The surface this antibody covered on the large chain of glutamate synthase [NADPH] was a patchwork: an acidic loop, a short helix bearing exposed leucines, and the strands beside them. Every complex described here was a computed model, and every outcome a prediction drawn from those models rather than a measurement.

The target sequence was: MAEEPIVALVGPYQVDLVAGTPYLYCRCGRSQQQPFCDGSHQGTSFEPMSFTVDYSGTFNICGCKQTDDQPFCDGSHLLL

The starting antibody Fv was: VH: QVQLQQSGPELEKPGASVKISCKASGYTFTKRAINWVKQSHGKSLEWIGLIFPRRDKSSYNQKFRGKATLTVDKSSSTAYMDLLSLTSEDSAVYFCARNGKSSPGFAYWGSGTPVTVSS VL: DIELTQSPAIMSASPGEKVTMTCSASSSSWFIHWYQQKSGTSPKRWIYDTSRLSSGVPGRFSGSGSGNSYSLTISSVEAEDDATYYCQQLGGEEMTFGSGTKVEIK

Co-folded model of the target and the binder:
């Protein structure tokens, strides 16, 4: 059976990001440092996602882990 | 480039149903949700719900449960909204809308479909 | 249910005046987006993520706010700014639009 991510938050995490800086998004939902990877994916079928942003500012990062637009919130939490 | 082309105006009788279409072009249809918005005469904007085409799953504003049904046809890149059991309160302009790429909020809107329910 | 209250409902301004309108949420918001709508047309996304201007939006527009209170400011209004402005937010259970602020330019 396919392993499913844990819903970390029903909604986005609002985080300040710096343009060009690489970040590591938690896809499994297990991280204690959401929305970012802390290594908790080890032993699961999930891998974290590396990403950057084009401008510095506050971003809405998916907490439910269901988005079609990883790592950004797209409203998928509304399906829960 | 991104376009949402809506079907034309509808005139219906109370108790009838109507199906409104929103044909998407200029992007990969299955990657973005289509939202639906009602605008009654005199200005209110009301979010009706959204549909995620890849998953064929919808979420509705509680106010519109039982009134609106959202569907998609992936092969034609078209989203549909059915309005059921029409009353005069359903007379409005209905919009489809999509979030921006990598930016939130409805960056793209259809031109709107007027629905008039006459007695 | 999250409610968005916009104030004032209607305002008048002369060209060159500074105007500010507000959007108050009944509970903490993730972000507020703003839309401009002219009579007979579809809304246009104007400001997103509280303060970011959409492409083509003049620099006289700005957005600010946090938590439960947000504002849209036009530093020096022009005739083309005659429109209704709506705020919007995404909540945990639904999206909500504000009631709108109609700006009339004399």
């Amino acid at each position: 059976m396919a392993e499913e991510p844990i819903v970390a938050l029903v909604g986005p995490y609002q985080v300040d990001l710096v343009a060009g800086t690489p970040y590591l998004y938690c896809r499994c939902g297990r991280s204690q440092q959401q929305p970012f990877c802390d290594g908790s994916h080890q032993g699961t079928s999930f891998e974290p996602m590396s990403f950057t942003v084009d401008y510095s500012g506050t971003f809405n990062i998916c907490g439910c882990k269901q988005t079609d637009d990883q790592p950004f919130c797209d409203g998928s939490h509304l399906l829960l | 480039q991104v376009q949402l082309q809506q079907s034309g105006p509808e005139l219906e009788k109370p108790g009838a149903s109507v199906k409104i279409s929103c044909k998407a072009s200029g992007y990969t249809f299955t990657k973005r949700a289509i939202n639906w918005v009602k605008q009654s005469h005199g200005k209110s904007l009301e979010w009706i719900g959204l549909i995620f085409p890849r998953r064929d799953k919808s979420s509705y504003n509680q106010k519109f449960r039982g009134k609106a049904t959202l569907t998609v046809d992936k092969s034609s890149s078209t989203a549909y909204m059915d309005l059921l059991s029409l009353t005069s309160e359903d007379s409005a302009v209905y919009f489809c809308a999509r979030n921006g790429k990598s930016s939130p909020g409805f960056a793209y809107w259809g031109s709107g479909t007027p629905v008039t329910v006459s007695s | 249910d999250i409610e968005l209250t916009q104030s004032p409902a209607i305002m008048s301004a002369s060209p060159g005046e500074k105007v500010t309108m507000t959007c108050s949420a009944s509970s903490s918001s993730w972000f507020i987006h703003w839309y401009q709508q002219k009579s007979g047309t579809s809304p246009k996304r104007w400001i997103y993520d509280t303060s970011r201007l959409s492409s083509g939006v003049p620099g006289r527009f700005s957005g600010s706010g946090s938590g439960n209170s947000y504002s849209l400011t036009i530093s020096s209004v022009e005739a083309e700014d005659d429109a209704t402005y709506y705020c919007q937010q995404l909540g945990g259970e639904e999206m909500t639009f504000g009631s709108g602020t109609k700006v009339e330019i004399k």

Numbering runs sequentially along each chain. HC and LC mark the antibody's heavy and light chains, and unmarked residues belong to the target.

At the outset, HC R32, HC R54 and HC R55 formed salt bridges with the acidic loop at D68 and D69, while HC W47, HC L50 and LC L90 gathered around L78. Each mutant was made from, and compared with, the parent sequence, meaning the best design up to that point.

We begin with HC S59H, in CDR-H2, where the serine rested against L78 and hydrogen-bonded to its backbone. Predicted affinity hardly moved, and the serine stayed. Histidine made the same contacts, so its ring apparently added little.

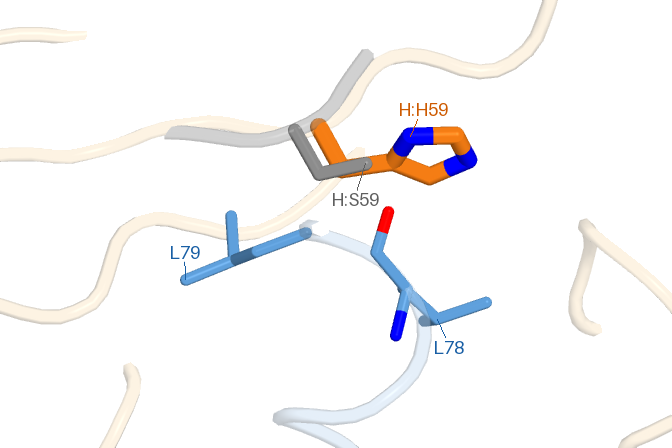
HC S59H beside target L78 and L79, with the old side chain gray, the new one orange and target residues blue. The close-ups each come from a single predicted structure, whose polar contacts are dashed; the text follows the consensus of the predictions, so the two can differ.

HC S58F + LC D49L replaced a serine that grazed L79 and an aspartate that hydrogen-bonded to N60. This mutant ranked worse and could not be placed reliably on the target. Leucine's side chain cannot make that hydrogen bond, although either substitution could have been responsible.

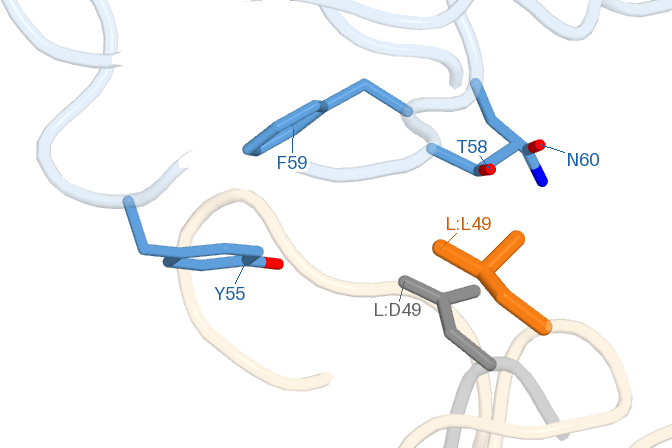
LC D49L with target Y55, T58, F59 and N60.

HC S59E + LC E94I changed the serine bonded to L78 and a glutamate at that leucine's edge. Predicted affinity decreased. No trustworthy binding geometry emerged, so contacts could not explain the loss.

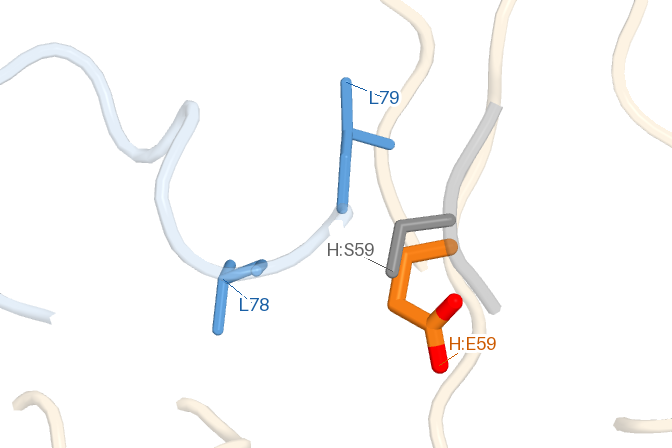
HC S59E near target L78 and L79.

In CDR-L2, LC R52K exchanged an arginine that lay against Y55. The ranking was about level, leaving the parent sequence in place. Lysine only brushed G57 and T58, and LC W30 lost its backbone hydrogen bond to Q14, suggesting that neither lost contact was decisive.

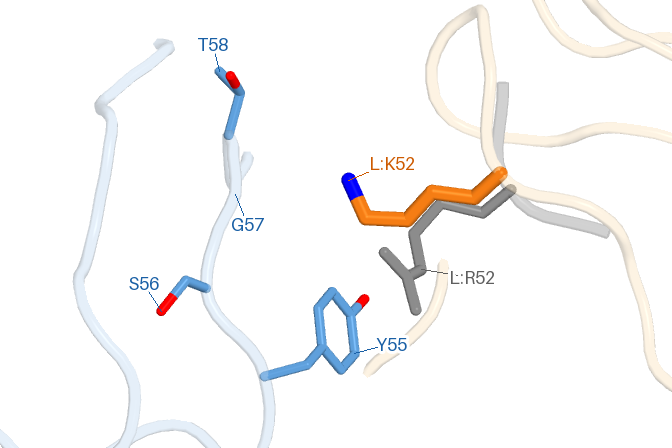
LC R52K alongside target Y55, S56, G57 and T58.

HC S58G + HC S59N altered the neighboring serines, the former skimming L79 and the latter holding L78. The result was a poorer predicted binder, with no dependable pose. Glycine may have loosened the backbone, but its effect could not be separated from the asparagine's.

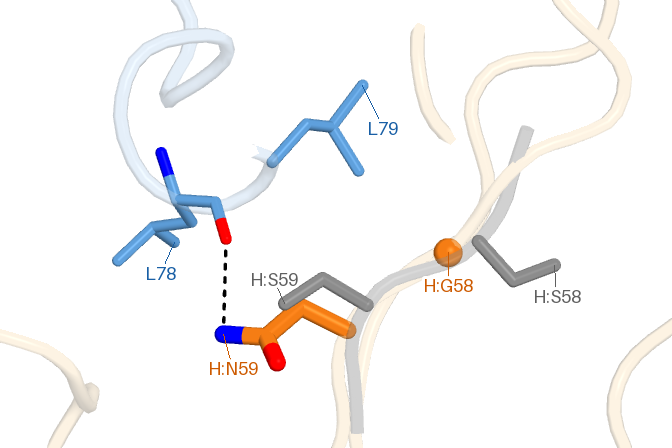
HC S58G + HC S59N with target L78 and L79.

Over in CDR-H3, HC S102G removed a side chain from a residue in faint contact with D69. Predicted affinity increased, and this became the parent sequence. The glycine backbone hydrogen-bonded to D69, HC N99 bonded to the backbone of D74, and HC P104 settled against D74. Meanwhile, LC F31 let go of Q14 and LC D49 lost its bond to N60. Glycine's flexibility probably let CDR-H3 fit the acidic loop more closely, outweighing those losses.

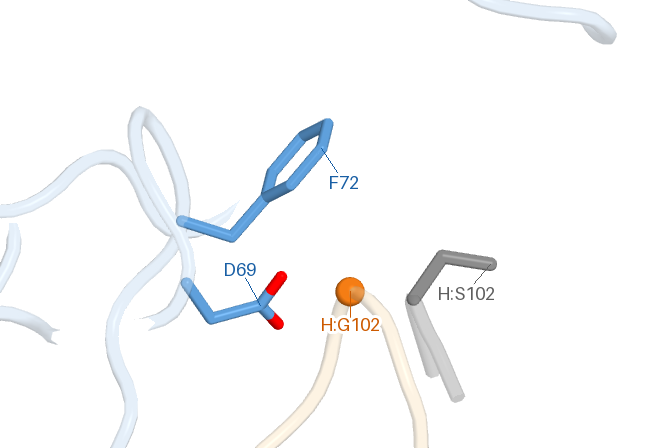
HC S102G near target D69 and F72.

HC F52L + HC S58P replaced the ring lying across D74, G75, S76 and L79, along with the serine bordering L79. The predicted effect was strongly negative, and the pose was uncertain. Losing the broad aromatic face and constraining the backbone with proline were both plausible causes.

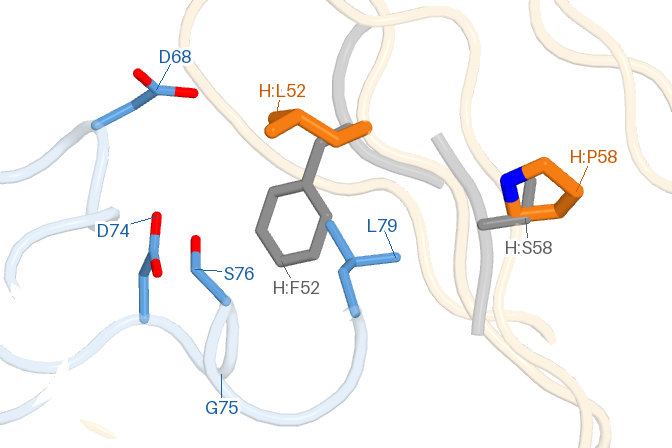
HC F52L + HC S58P with target D68, D74, G75, S76 and L79.

In HC R54K + HC S58F, the arginine had pressed against D68 in a salt bridge, while the serine had scarcely reached L79. The pair was expected to reduce affinity. Lysine merely grazed D68, and phenylalanine remained marginal to L79. The lost salt bridge may have mattered more than the new packing of HC P104 on C73 and LC M95 on L78.

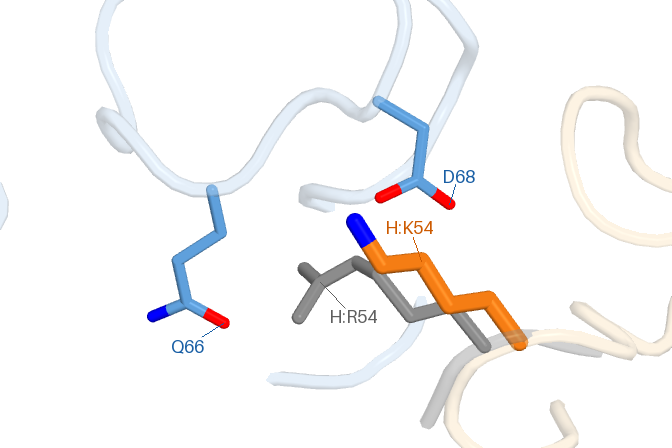
HC R54K beside target Q66 and D68.

HC R55D + HC P104I changed an arginine that bridged to D68 and hydrogen-bonded to S76 and the Q66 backbone, plus the proline on D74. It ranked worse. Aspartate kept none of those bonds, although HC R54 took over the hydrogen bonds and isoleucine covered C73 and D74. Reversing a charge beside an acidic loop was the likelier problem.

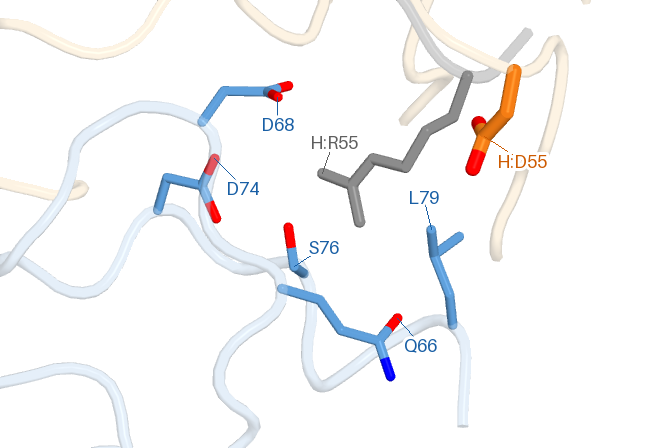
HC R55D with target Q66, D68, D74, S76 and L79.

HC P104T + LC G92I replaced the same proline on D74 and a CDR-L3 glycine at the fringe of H77 and L78. This was a better predicted binder, and both substitutions were carried forward. Threonine contacted C73 as well as D74, isoleucine added a light touch on V10, and HC R54 lost its packing against D68 but kept the salt bridge. Broader coverage may have helped, though neither substitution was tested alone.

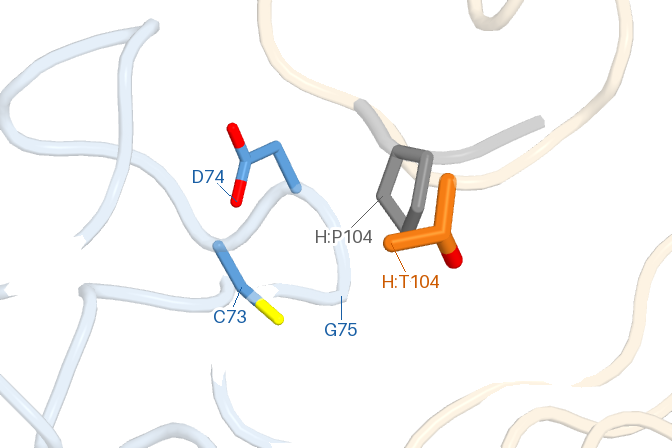
HC P104T near target C73, D74 and G75.

HC S59V + HC G102L involved the serine hydrogen-bonded to L78 and the glycine hydrogen-bonded to D69. The predicted effect was negative. Valine lay against L78 and L79, and leucine reached Y55, F59 and F72, but both hydrogen bonds vanished, as did packing by HC L50 and HC T104. Despite gains elsewhere, the added bulk seemed to have disturbed the central fit.

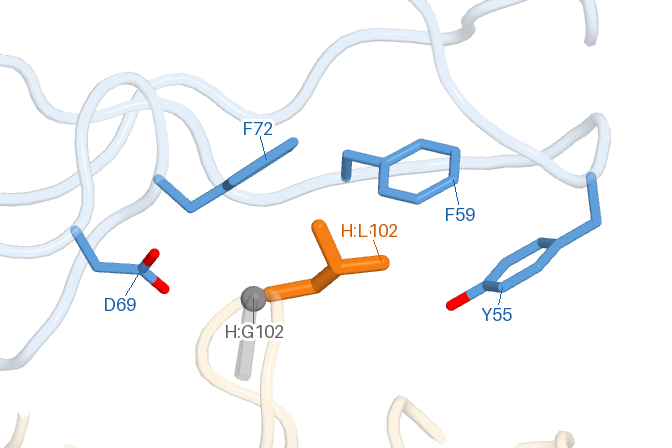
HC G102L with target Y55, F59, D69 and F72.

In CDR-L1, LC W30Y swapped a tryptophan that covered G11, P12 and Q14. Predicted affinity held about steady, and tryptophan was retained. Tyrosine kept the P12 contact and the backbone hydrogen bond to Q14, while HC R54 regained its packing on D68. A smaller aromatic ring appeared sufficient here.

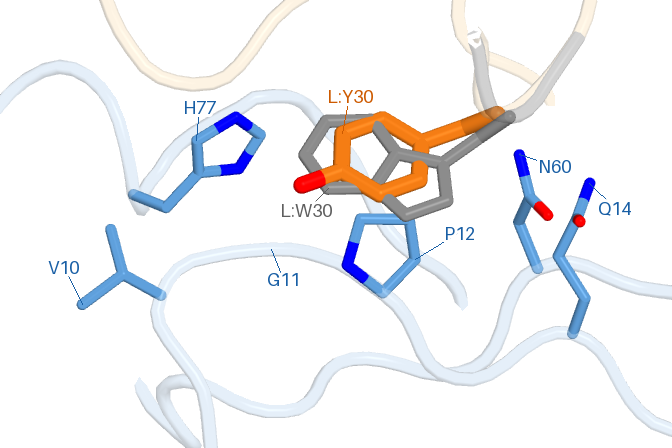
LC W30Y with target V10, G11, P12, Q14, N60 and H77.

HC K31D + HC S58A changed residues with only glancing contacts, to D68 and L79 respectively. The predicted effect was neutral, and the pair was set aside. Both replacements stayed peripheral, which probably explained the indifference, although LC W30 picked up contact with H77.

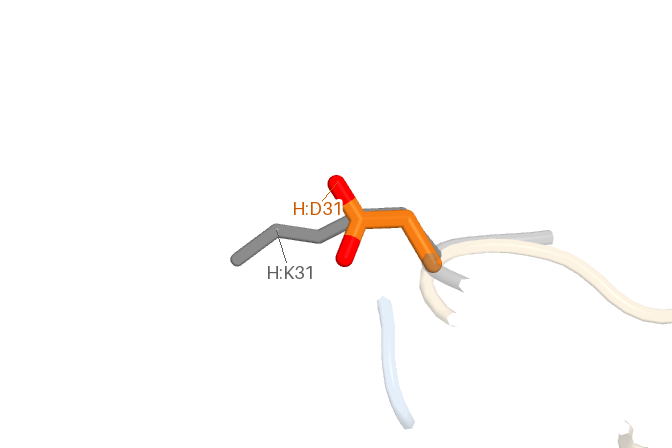
HC K31D, with no target residue close enough to draw.

HC K31D alone then reversed the charge of that lysine on the outskirts of D68. It too ranked alongside the parent sequence and was not kept. Aspartate hardly met D68, so charge presumably counted for little at this distance.

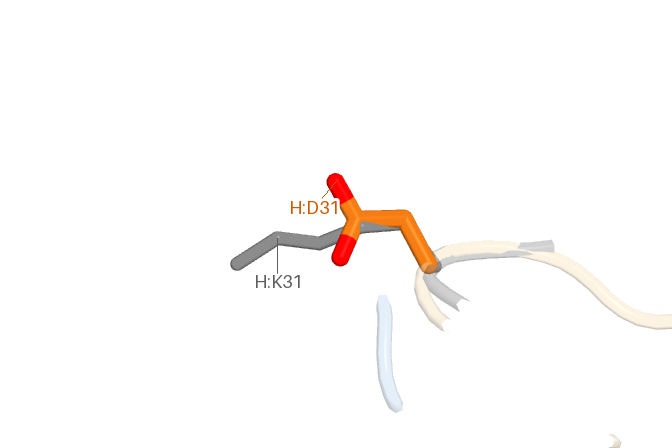
The single substitution HC K31D, with no target residue near enough to appear.

LC S54A + LC E93T replaced a serine with no consistent target contact and a glutamate that skirted L78. Predicted affinity was essentially unchanged, and the parent sequence stood. The new side chains were just as detached, apparently leaving little to gain or lose.

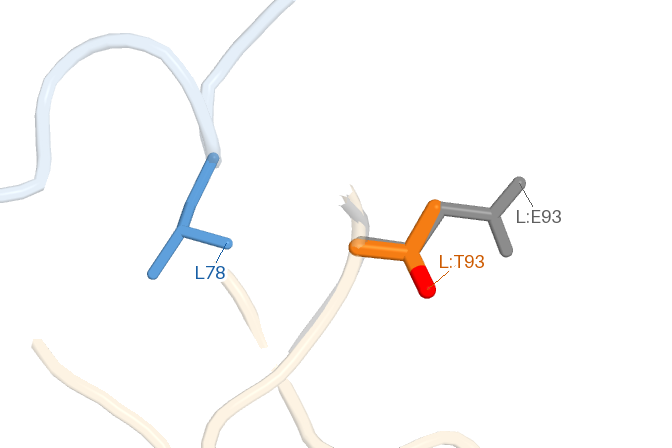
LC E93T near target L78.

HC S103P + LC L90Y changed a serine lightly touching D69 and C73, and the leucine seated against H77 and L78. Predicted affinity decreased sharply. Proline met N60 and C73, and LC D49 bonded to Y55, but tyrosine only brushed G75 and HC T104 lost its hold on C73 and D74. Tyrosine may have been too large for the leucine's site, or proline may have reshaped CDR-H3.

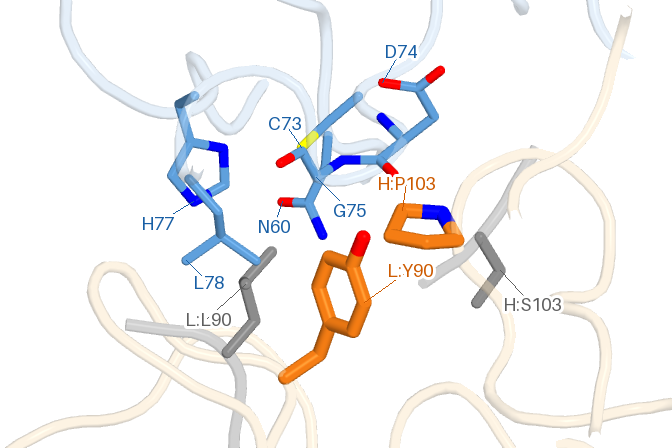
HC S103P + LC L90Y with target N60, C73, D74, G75, H77 and L78.

HC F52I + HC R54K returned to the ring spanning D74, G75, S76 and L79 and an arginine paired with D68. This was a far poorer predicted binder. Isoleucine retained only L79, and lysine touched D68 without a salt bridge. Those losses probably outweighed new packing by HC R55 and HC S59. Both mutants lacking HC F52 fared very badly, implicating the ring without isolating it.

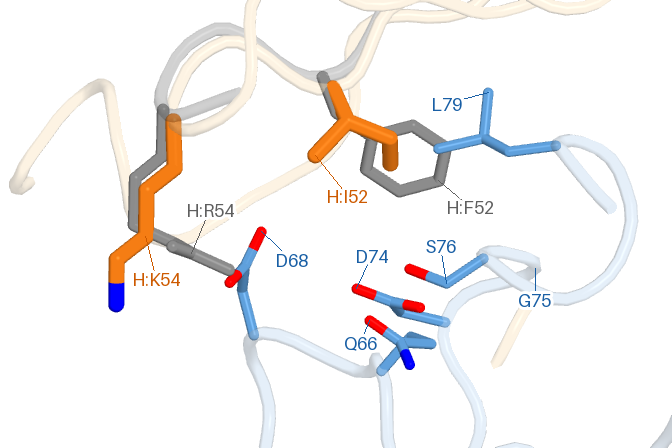
HC F52I + HC R54K with target Q66, D68, D74, G75, S76 and L79.

HC S58A + LC S29V replaced the serine at the margin of L79 and a CDR-L1 serine with no lasting target contact. The combination was expected to enhance affinity, and both substitutions were kept. Neither new residue gained contacts, but HC R54 packed against D68 and LC W30 against H77, while LC F31 left T58. An indirect effect on loop shape was possible. HC S58A had been neutral alongside HC K31D, hinting at the valine or the pairing, but the contacts did not settle it.

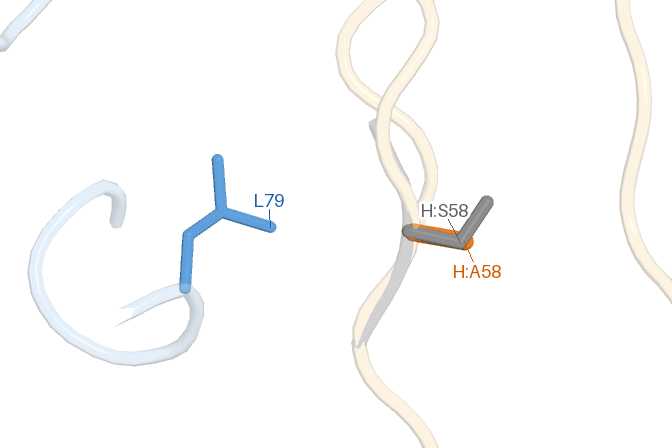
HC S58A beside target L79.

The best design overall thus carried HC S58A + HC S102G + HC P104T + LC S29V + LC G92I. It ranked far better than the start, with a confidently modeled interface.

Its sequence was: VH: QVQLQQSGPELEKPGASVKISCKASGYTFTKRAINWVKQSHGKSLEWIGLIFPRRDKASYNQKFRGKATLTVDKSSSTAYMDLLSLTSEDSAVYFCARNGKGSTGFAYWGSGTPVTVSS VL: DIELTQSPAIMSASPGEKVTMTCSASSSVWFIHWYQQKSGTSPKRWIYDTSRLSSGVPGRFSGSGSGNSYSLTISSVEAEDDATYYCQQLGIEEMTFGSGTKVEIK

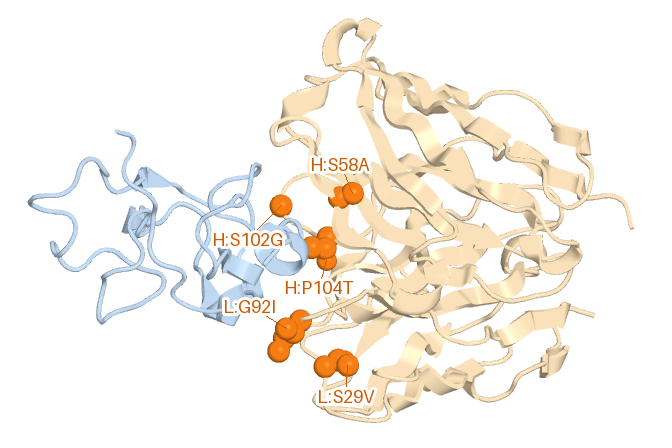
The whole final complex, with the target pale blue, the binder pale orange and side chains that differ from the start as orange spheres.

So what did this target want from a binder? At the acidic loop, the predictions favored arginines, with HC R32 facing D69 and HC R54 and HC R55 facing D68. They also favored a close-fitting CDR-H3, with glycine at HC 102, the only improvement traced to a single substitution, supported by HC N99 and HC T104. Toward the helix, they favored the aromatic face of HC F52 and a hydrophobic seat for L78 made of HC W47, HC L50 and LC L90, edged by hydrogen bonds from HC S59 and the LC G91 backbone. Over P12, either tryptophan or tyrosine served at LC 30.

What to avoid was less certain, because every setback involved paired substitutions. Still, the predictions argued against aliphatic residues at HC 52, giving up the salt bridges to D68, adding bulk at HC 102 or LC 90, and placing glutamate, asparagine or valine at HC 59.